Q: An isoleucine on one of the target's beta strands sits in a nonpolar patch with acidic residues nearby, and a nanobody (VHH) is modelled against it. The target is a carboxypeptidase regulatory-like domain-containing protein from a Flavobacteriales bacterium.

Target sequence: MNFQPLHKRTLLHTALFILAVTCSLFANAQGHVVFKGSILMANSTNAEVSMIVTDGVDTMDVMIGRHGQYNFAVPANEIVSVIVTSENHITKEIKLDTHNAPEAKGPFARTAQVEFYVELEPQSTTQPMMYSGLAGSIYFAPQGEGVRTMIVPTPQPKNMLVSNTFTAAL

Starting nanobody: DVQLQESGGGLVQAGGSLRLSCAASGSFLDLALVGWWRQAPGKEREFVARILDGVKTDLADSVKGRFTISIDSAENTLALQMNRLKPEDTAVYYCFAWRLRSYWGQGTQVTVSS

Folding the sequences together gives this model.
Amino acid sequence: MNFQPLHKRTLLHTALFILAVTCSLFANAQGHVVFKGSILMANSTNAEVSMIVTDGVDTMDVMIGRHGQYNFAVPANEIVSVIVTSENHITKEIKLDTHNAPEAKGPFARTAQVEFYVELEPQSTTQPMMYSGLAGSIYFAPQGEGVRTMIVPTPQPKNMLVSNTFTAAL
Amino acid sequence: DVQLQESGGGLVQAGGSLRLSCAASGSFLDLALVGWWRQAPGKEREFVARILDGVKTDLADSVKGRFTISIDSAENTLALQMNRLKPEDTAVYYCFAWRLRSYWGQGTQVTVSS
Repeated sequence: MNFQPLHKRTLLHTALFILAVTCSLFANAQGHVVFKGSILMANSTNAEVSMIVTDGVDTMDVMIGRHGQYNFAVPANEIVSVIVTSENHITKEIKLDTHNAPEAKGPFARTAQVEFYVELEPQSTTQPMMYSGLAGSIYFAPQGEGVRTMIVPTPQPKNMLVSNTFTAAL
Repeated sequence: DVQLQESGGGLVQAGGSLRLSCAASGSFLDLALVGWWRQAPGKEREFVARILDGVKTDLADSVKGRFTISIDSAENTLALQMNRLKPEDTAVYYCFAWRLRSYWGQGTQVTVSS
């Protein structure tokens, strides 16, 4: 509840929404992890950027601040995809895995925080580029050894995603 | 604002096929993520299939090999081809699209009789 992506000023008449979200959290009896950071873009300060979080059950549009900042929460012990896109930029899909997230101590002890940044790369004007899969992942090391990230190598031309087919010679 | 309208739902026997279509008031090529979710009676809505950036497809494990998702750019429709249908595929199927915000269709009922 404290780390909803919606700004306080945008929460008018959100009592029903908050109740639905809090009921879901109580039903799961799980902690959560707060993810926050900014979208970085080399040549544009006000490009329209969109971010969505999906877990294969539901979707959540993430509000992006006018300086590219974002803040959202994911339940503990889940794997979600974060998709970030902007016109004329290469779309990135990032896996967030909240298994092994540390439990904070105290009455509000279910909140770990992870800060990360997403740099959007300009799309090629002559040869469209894309990641064949994830652009990266964020996960927690076992036994409280902290947060880890994995960065996937540079994107590939779209035409390199052609599937191979084998035909038996007779 | 994007308006989404599903069609092609109905009653079919197990083992049969159906093709769902979704029409949009704007171009599907301008949408970053498009797909299909479904909701069975008494259950949470669940992911079925999606297309990211018009080319990267993904399907739920429960429908892989049976369902195919595609965009018909000439007709500007999002299609879900459903083959070898099972009673557990019975649900309301929702078209979904996203770019700056999410848009949902009203849903189309699919009923698979045993």

How do the two meet?

A: The structures and binding effects here all come from computation, with none measured. Numbering is sequential along each chain and follows no antibody scheme.

That isoleucine is the target's I83, and all three binder loops reach it, through L33 in CDR1, L52 in CDR2 and W98 in CDR3. CDR3 also lies against target S50, I52 and D61, while CDR2 extends to E93 and the loop containing M130. The binder's framework residues W37, E44 and F47 meet the target between G56 and T59.

Q: Does W98I, in the binder's CDR3, leave binding intact?

A: No, it is predicted to impair binding severely. W98 spreads its indole across target S50, M51, I52, I83 and T85, all on strands. With isoleucine, the binder has no reliable placement on the target. Isoleucine is hydrophobic too, but a short, branched side chain probably cannot cover the same surface as a flat double ring. The starting sequence remains the working design.

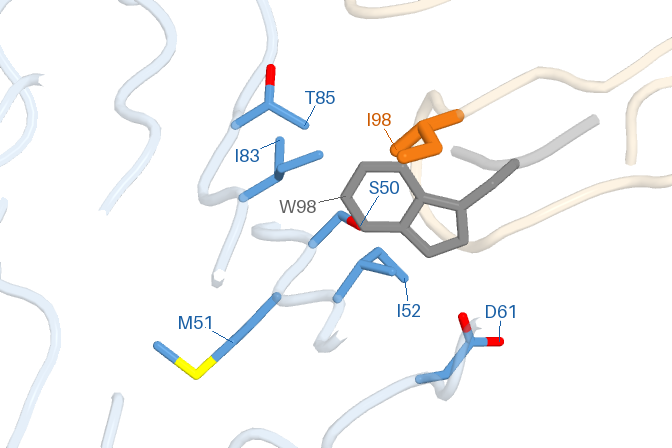
W98I beside target S50, M51, I52, I83 and T85, with the old side chain in gray, the new one in orange and target residues in blue. Here and below, any dashes link polar atoms that lie close in one sampled model; the description keeps to bonds found in a majority of the models.

Q: Does L100R, also in CDR3, make this binder stickier to the target?

A: Yes, it is predicted to be stickier. L100 rests against E48, on a target loop, but offers nothing to its negative charge. Arginine keeps that contact and adds a salt bridge to the carboxylate, which likely explains the gain. L100R joins the working design.

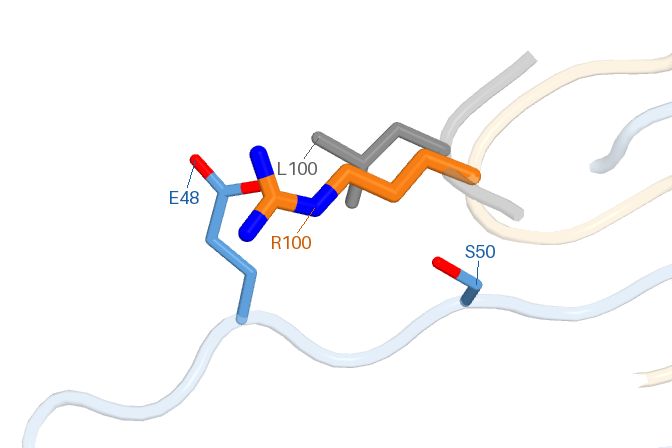
L100R with target E48 and S50.

Q: How would you rate A32G, in CDR1: positive, negative or null for affinity?

A: Negative, most likely, and the predicted loss is large. A32 only grazes target T85, yet the glycine variant cannot be placed with any certainty. So slight a contact hardly explains the size of the effect. Glycine may also loosen the loop, since it allows more backbone conformations. The working design keeps alanine.

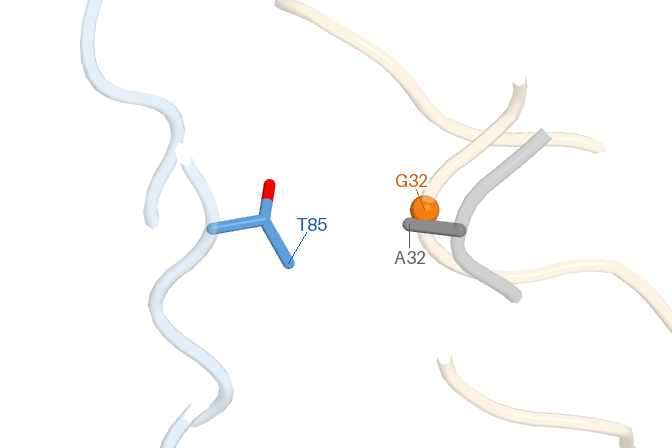
A32G next to target T85.

Q: What is the prediction for complex formation with S102A, in CDR3?

A: Complex formation is predicted to be strongly disfavoured. S102 hydrogen-bonds to target D61 through both its backbone and its side chain. Alanine lacks the hydroxyl, and no convincing bound arrangement emerges. This suggests that the backbone bond alone is too little to secure this end of the loop. Serine stays.

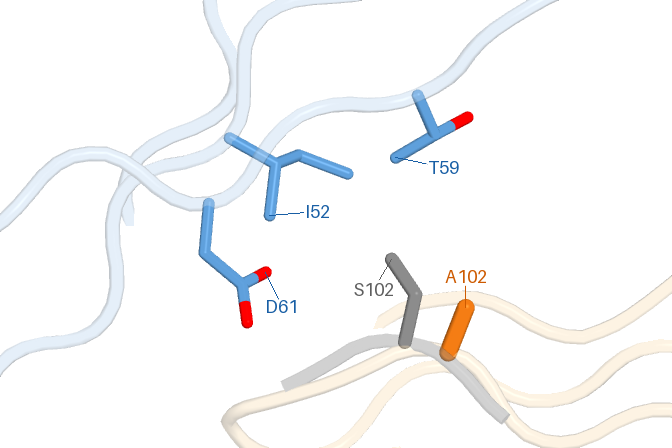
S102A with target I52, T59 and D61.

Q: True or false: with W98S, the binder no longer binds as well as the working design.

A: True, it is expected to bind far less well. The tryptophan's contacts with target S50, M51, I52, I83 and T85 give way to a poorly defined complex. A small polar serine would presumably leave the two isoleucines largely uncovered, so the mutation is dropped.

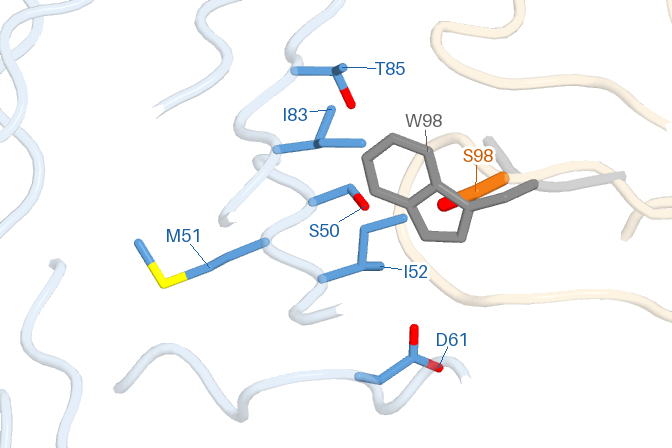
W98S against target S50, M51, I52, I83 and T85.

Q: Does binding stay intact with L33Y, in CDR1?

A: No, predicted binding is badly impaired. L33 makes a nonpolar contact with target I83, and the tyrosine variant has no dependable fit. Binder L52 and W98 share that same isoleucine, so there may be little room for a longer, rigid ring with a polar tip. Leucine is retained.

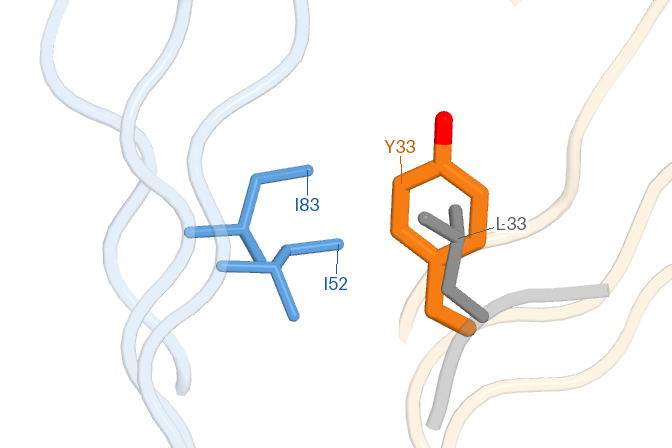
L33Y near target I52 and I83.

Q: Is the binder any stickier with R50I, in CDR2?

A: No, it is modelled as much less sticky. The binder's R50 forms a salt bridge with E93, on a target strand. Isoleucine has neither the charge nor the reach for that pairing, and the variant's position on the target becomes uncertain. Leaving an acid without its partner at the interface is a plausible cause. The working design keeps R50.

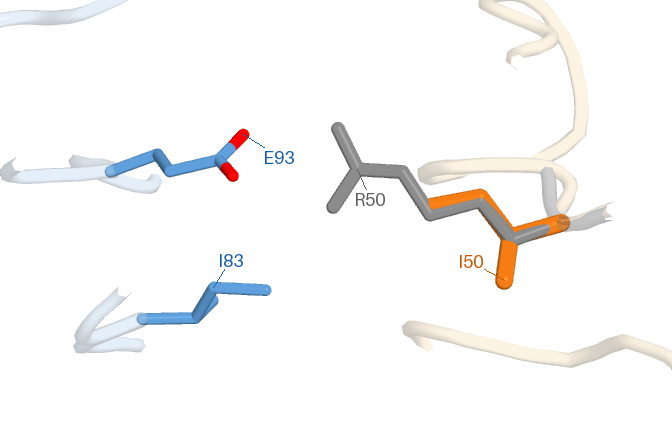
R50I, with the variant laid onto the earlier design's pose, beside target I83 and E93.

Q: Is W98M positive, negative or null for affinity?

A: Most likely negative, by a wide computed margin. Where tryptophan spans the target from S50 and I52 across to I83 and T85, methionine yields no trustworthy binding geometry. It is long, flexible and nonpolar, yet fares poorly, as isoleucine and serine do. Together they suggest that this patch needs the breadth and rigidity of the ring. W98 stays.

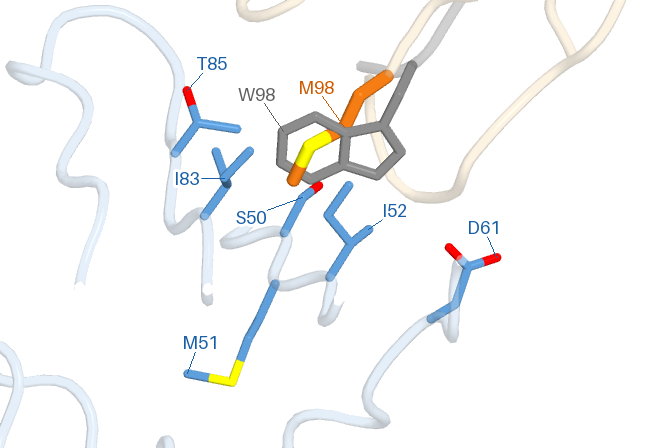
W98M with target S50, M51, I52, I83 and T85.

Q: How is D53G, in CDR2, expected to affect complex formation?

A: It is predicted to disfavour the complex heavily. In the working design, D53 hydrogen-bonds to target T91 and makes a backbone hydrogen bond to K158, in a target helix. The glycine variant has no clear docking position. Losing the carboxylate may matter, as may a more mobile backbone, and this mutation cannot separate the two. Aspartate is kept.

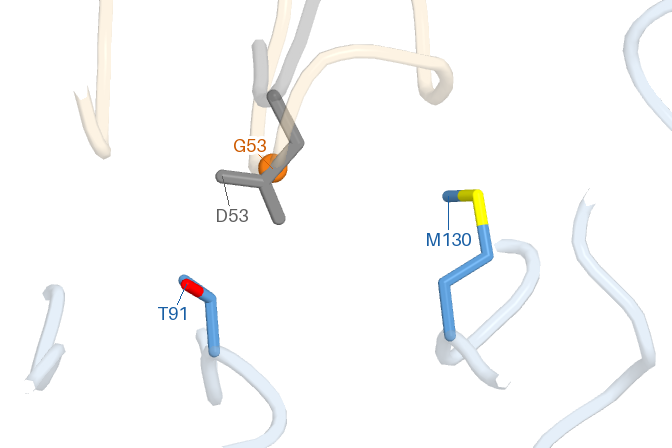
D53G with target T91 and M130.

Q: True or false: S102T leaves the binder binding less well than the working design.

A: True, and the predicted drop is large. Serine's backbone and side-chain hydrogen bonds to target D61 give way to an unresolved interface, even though threonine also carries a hydroxyl. Its extra methyl may crowd the site or turn that hydroxyl away. Taken with S102A, this points to a need for both a hydroxyl and a small, unbranched shape, so S102 remains.

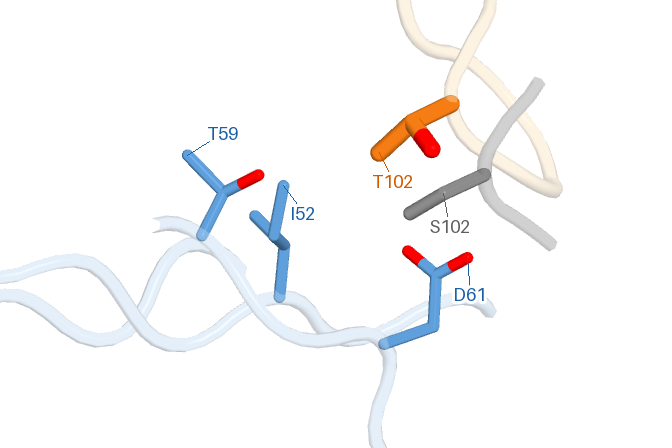
S102T beside target I52, T59 and D61.

Q: Does K56L, in CDR2, leave binding intact?

A: Yes, and it is predicted to improve it. The binder's K56 lies against target M130 and hydrogen-bonds to the backbone of G133. Leucine gives up that bond, keeps M130 and adds contact with S132 in the same loop. A nonpolar side chain suits methionine and costs less to remove from water than lysine, which may outweigh the lost bond. K56L is carried forward alongside L100R.

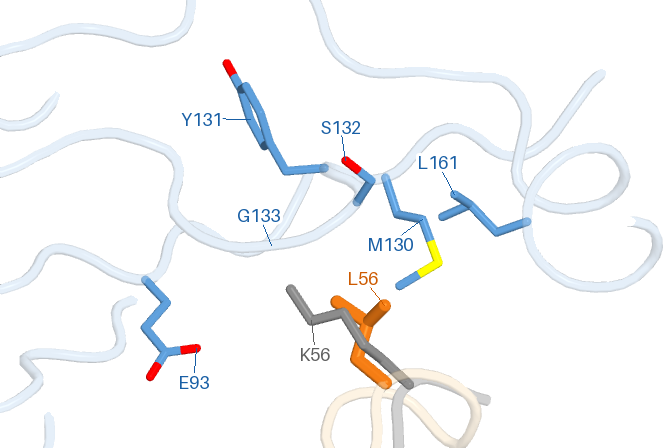
K56L beside target M130, Y131, S132 and G133.

Q: Does L52F, in the same binder loop, make it stickier?

A: No, far less sticky, according to the prediction. L52 sits against target I83, whereas the phenylalanine variant finds no well-defined fit. Both side chains are hydrophobic, so shape is the likelier problem: the ring may be too bulky for the cluster around I83. The working design keeps L52.

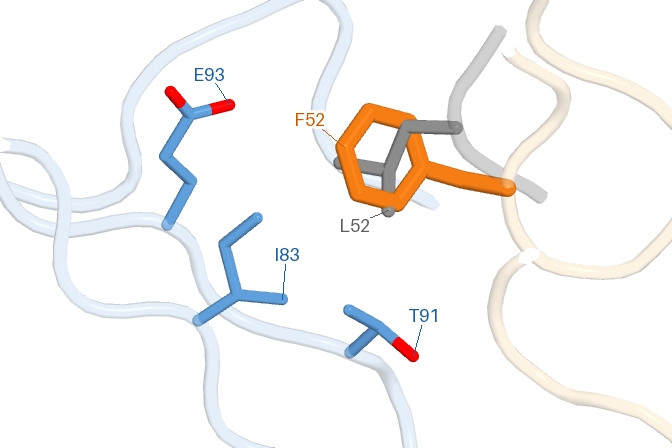
L52F with target I83, T91 and E93.

Q: Would you rate A32V as positive, negative or null for affinity?

A: Positive, most likely, as the variant is predicted to bind better. Alanine only just reaches target T85, while valine's two extra methyl groups let it settle against that threonine. With glycine worse and valine better, the trend suggests a small space worth filling, perhaps helped by a stiffer CDR1. A32V joins K56L and L100R in the working design.

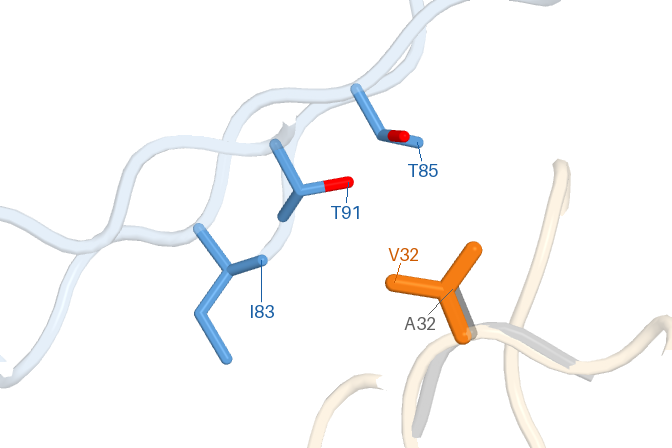
A32V with target I83, T85 and T91.

Q: What outcome is predicted for complex formation with D30S, in CDR1?

A: It is predicted to leave complex formation about the same. Neither aspartate nor serine makes a lasting contact with the target here, so removing the charge probably changes little at the interface. With no clear gain, the working design retains D30.

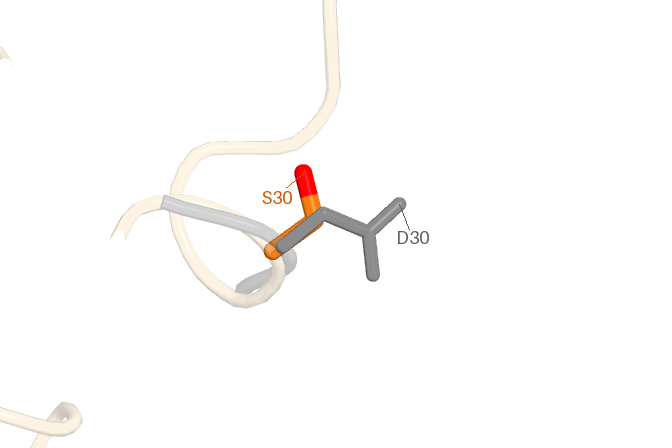
D30S, with no target residue close enough to be drawn.

Q: True or false: with F96R, in CDR3, the binder no longer matches the working design for binding.

A: True, its computed binding is much weaker. F96 lays its ring against target I52 and T59, and the arginine variant gives no credible complex. The target has acids nearby, D58 and D61, but the surface this position touches is uncharged. Arginine likely sacrifices the ring's packing while bringing a charge against I52. Phenylalanine stays.

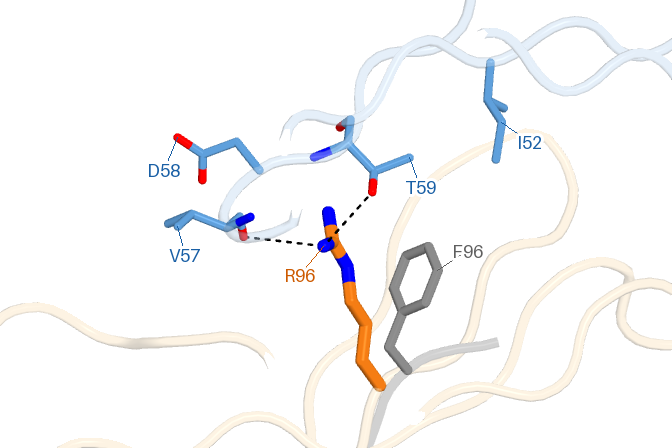
F96R near target I52, V57, D58 and T59.

Q: Is binding left intact by L52V?

A: No, it is expected to suffer greatly. In the current working design, L52 touches both I83 and E93 on the target, and with valine the binding mode is no longer clear. Valine is a carbon shorter and branches closer to the backbone, so it may fall short of those residues. Since the larger phenylalanine also fares badly, the position seems to need leucine's particular size and shape. L52 is kept.

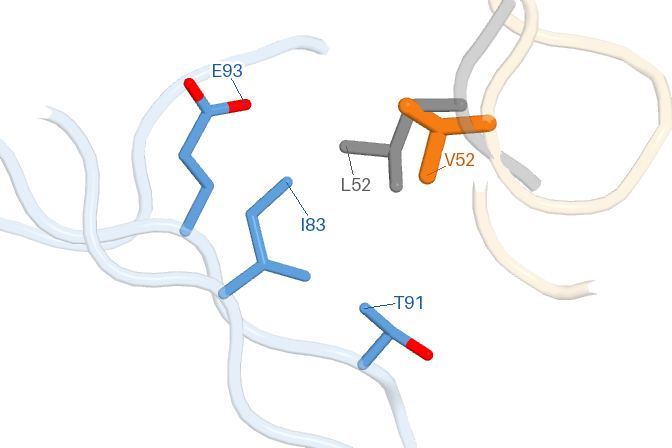
L52V beside target I83, T91 and E93.

Q: Which design comes out best overall?

A: The one carrying A32V/K56L/L100R. It is predicted to bind far better than the starting nanobody, and its interface is modelled with confidence.

Final sequence: DVQLQESGGGLVQAGGSLRLSCAASGSFLDLVLVGWWRQAPGKEREFVARILDGVLTDLADSVKGRFTISIDSAENTLALQMNRLKPEDTAVYYCFAWRRRSYWGQGTQVTVSS

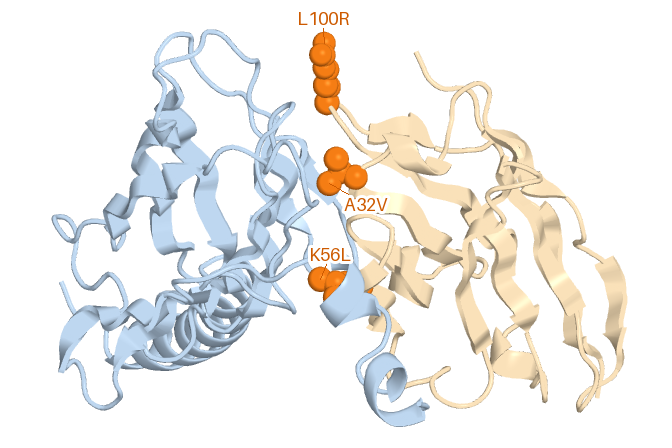
The whole final complex, with the target in pale blue, the binder in pale orange and the side chains of A32V/K56L/L100R as orange spheres.

Q: So what does this target want from a binder?

A: The predictions favour closely fitted nonpolar side chains over its strands. On the binder, that means a broad aromatic W98 across target I52, I83 and T85, F96 against I52 and T59, leucines at 33 and 52 around I83, and valine at 32 against T85. At binder position 56, leucine suits the target's M130 loop better than lysine.

Around that core, they favour partners for the target's acids: binder R50 for E93, R100 for E48 and the small hydroxyl of S102 for D61. Binder D53 is also worth keeping, and in the final model it touches target M130 and makes a backbone hydrogen bond to K158. The framework adds a salt bridge from R45 to target D58 and a backbone bond from F47 to target G56, though no variant tests either.

The predictions argue against shrinking W98, putting glycine at 32 or 53, placing aromatic rings at 33 or 52, shortening L52, removing the charge at 50 or adding one at 96. Even serine to threonine at 102 is disfavoured, so a side chain here appears to need a matching shape as much as a matching chemistry.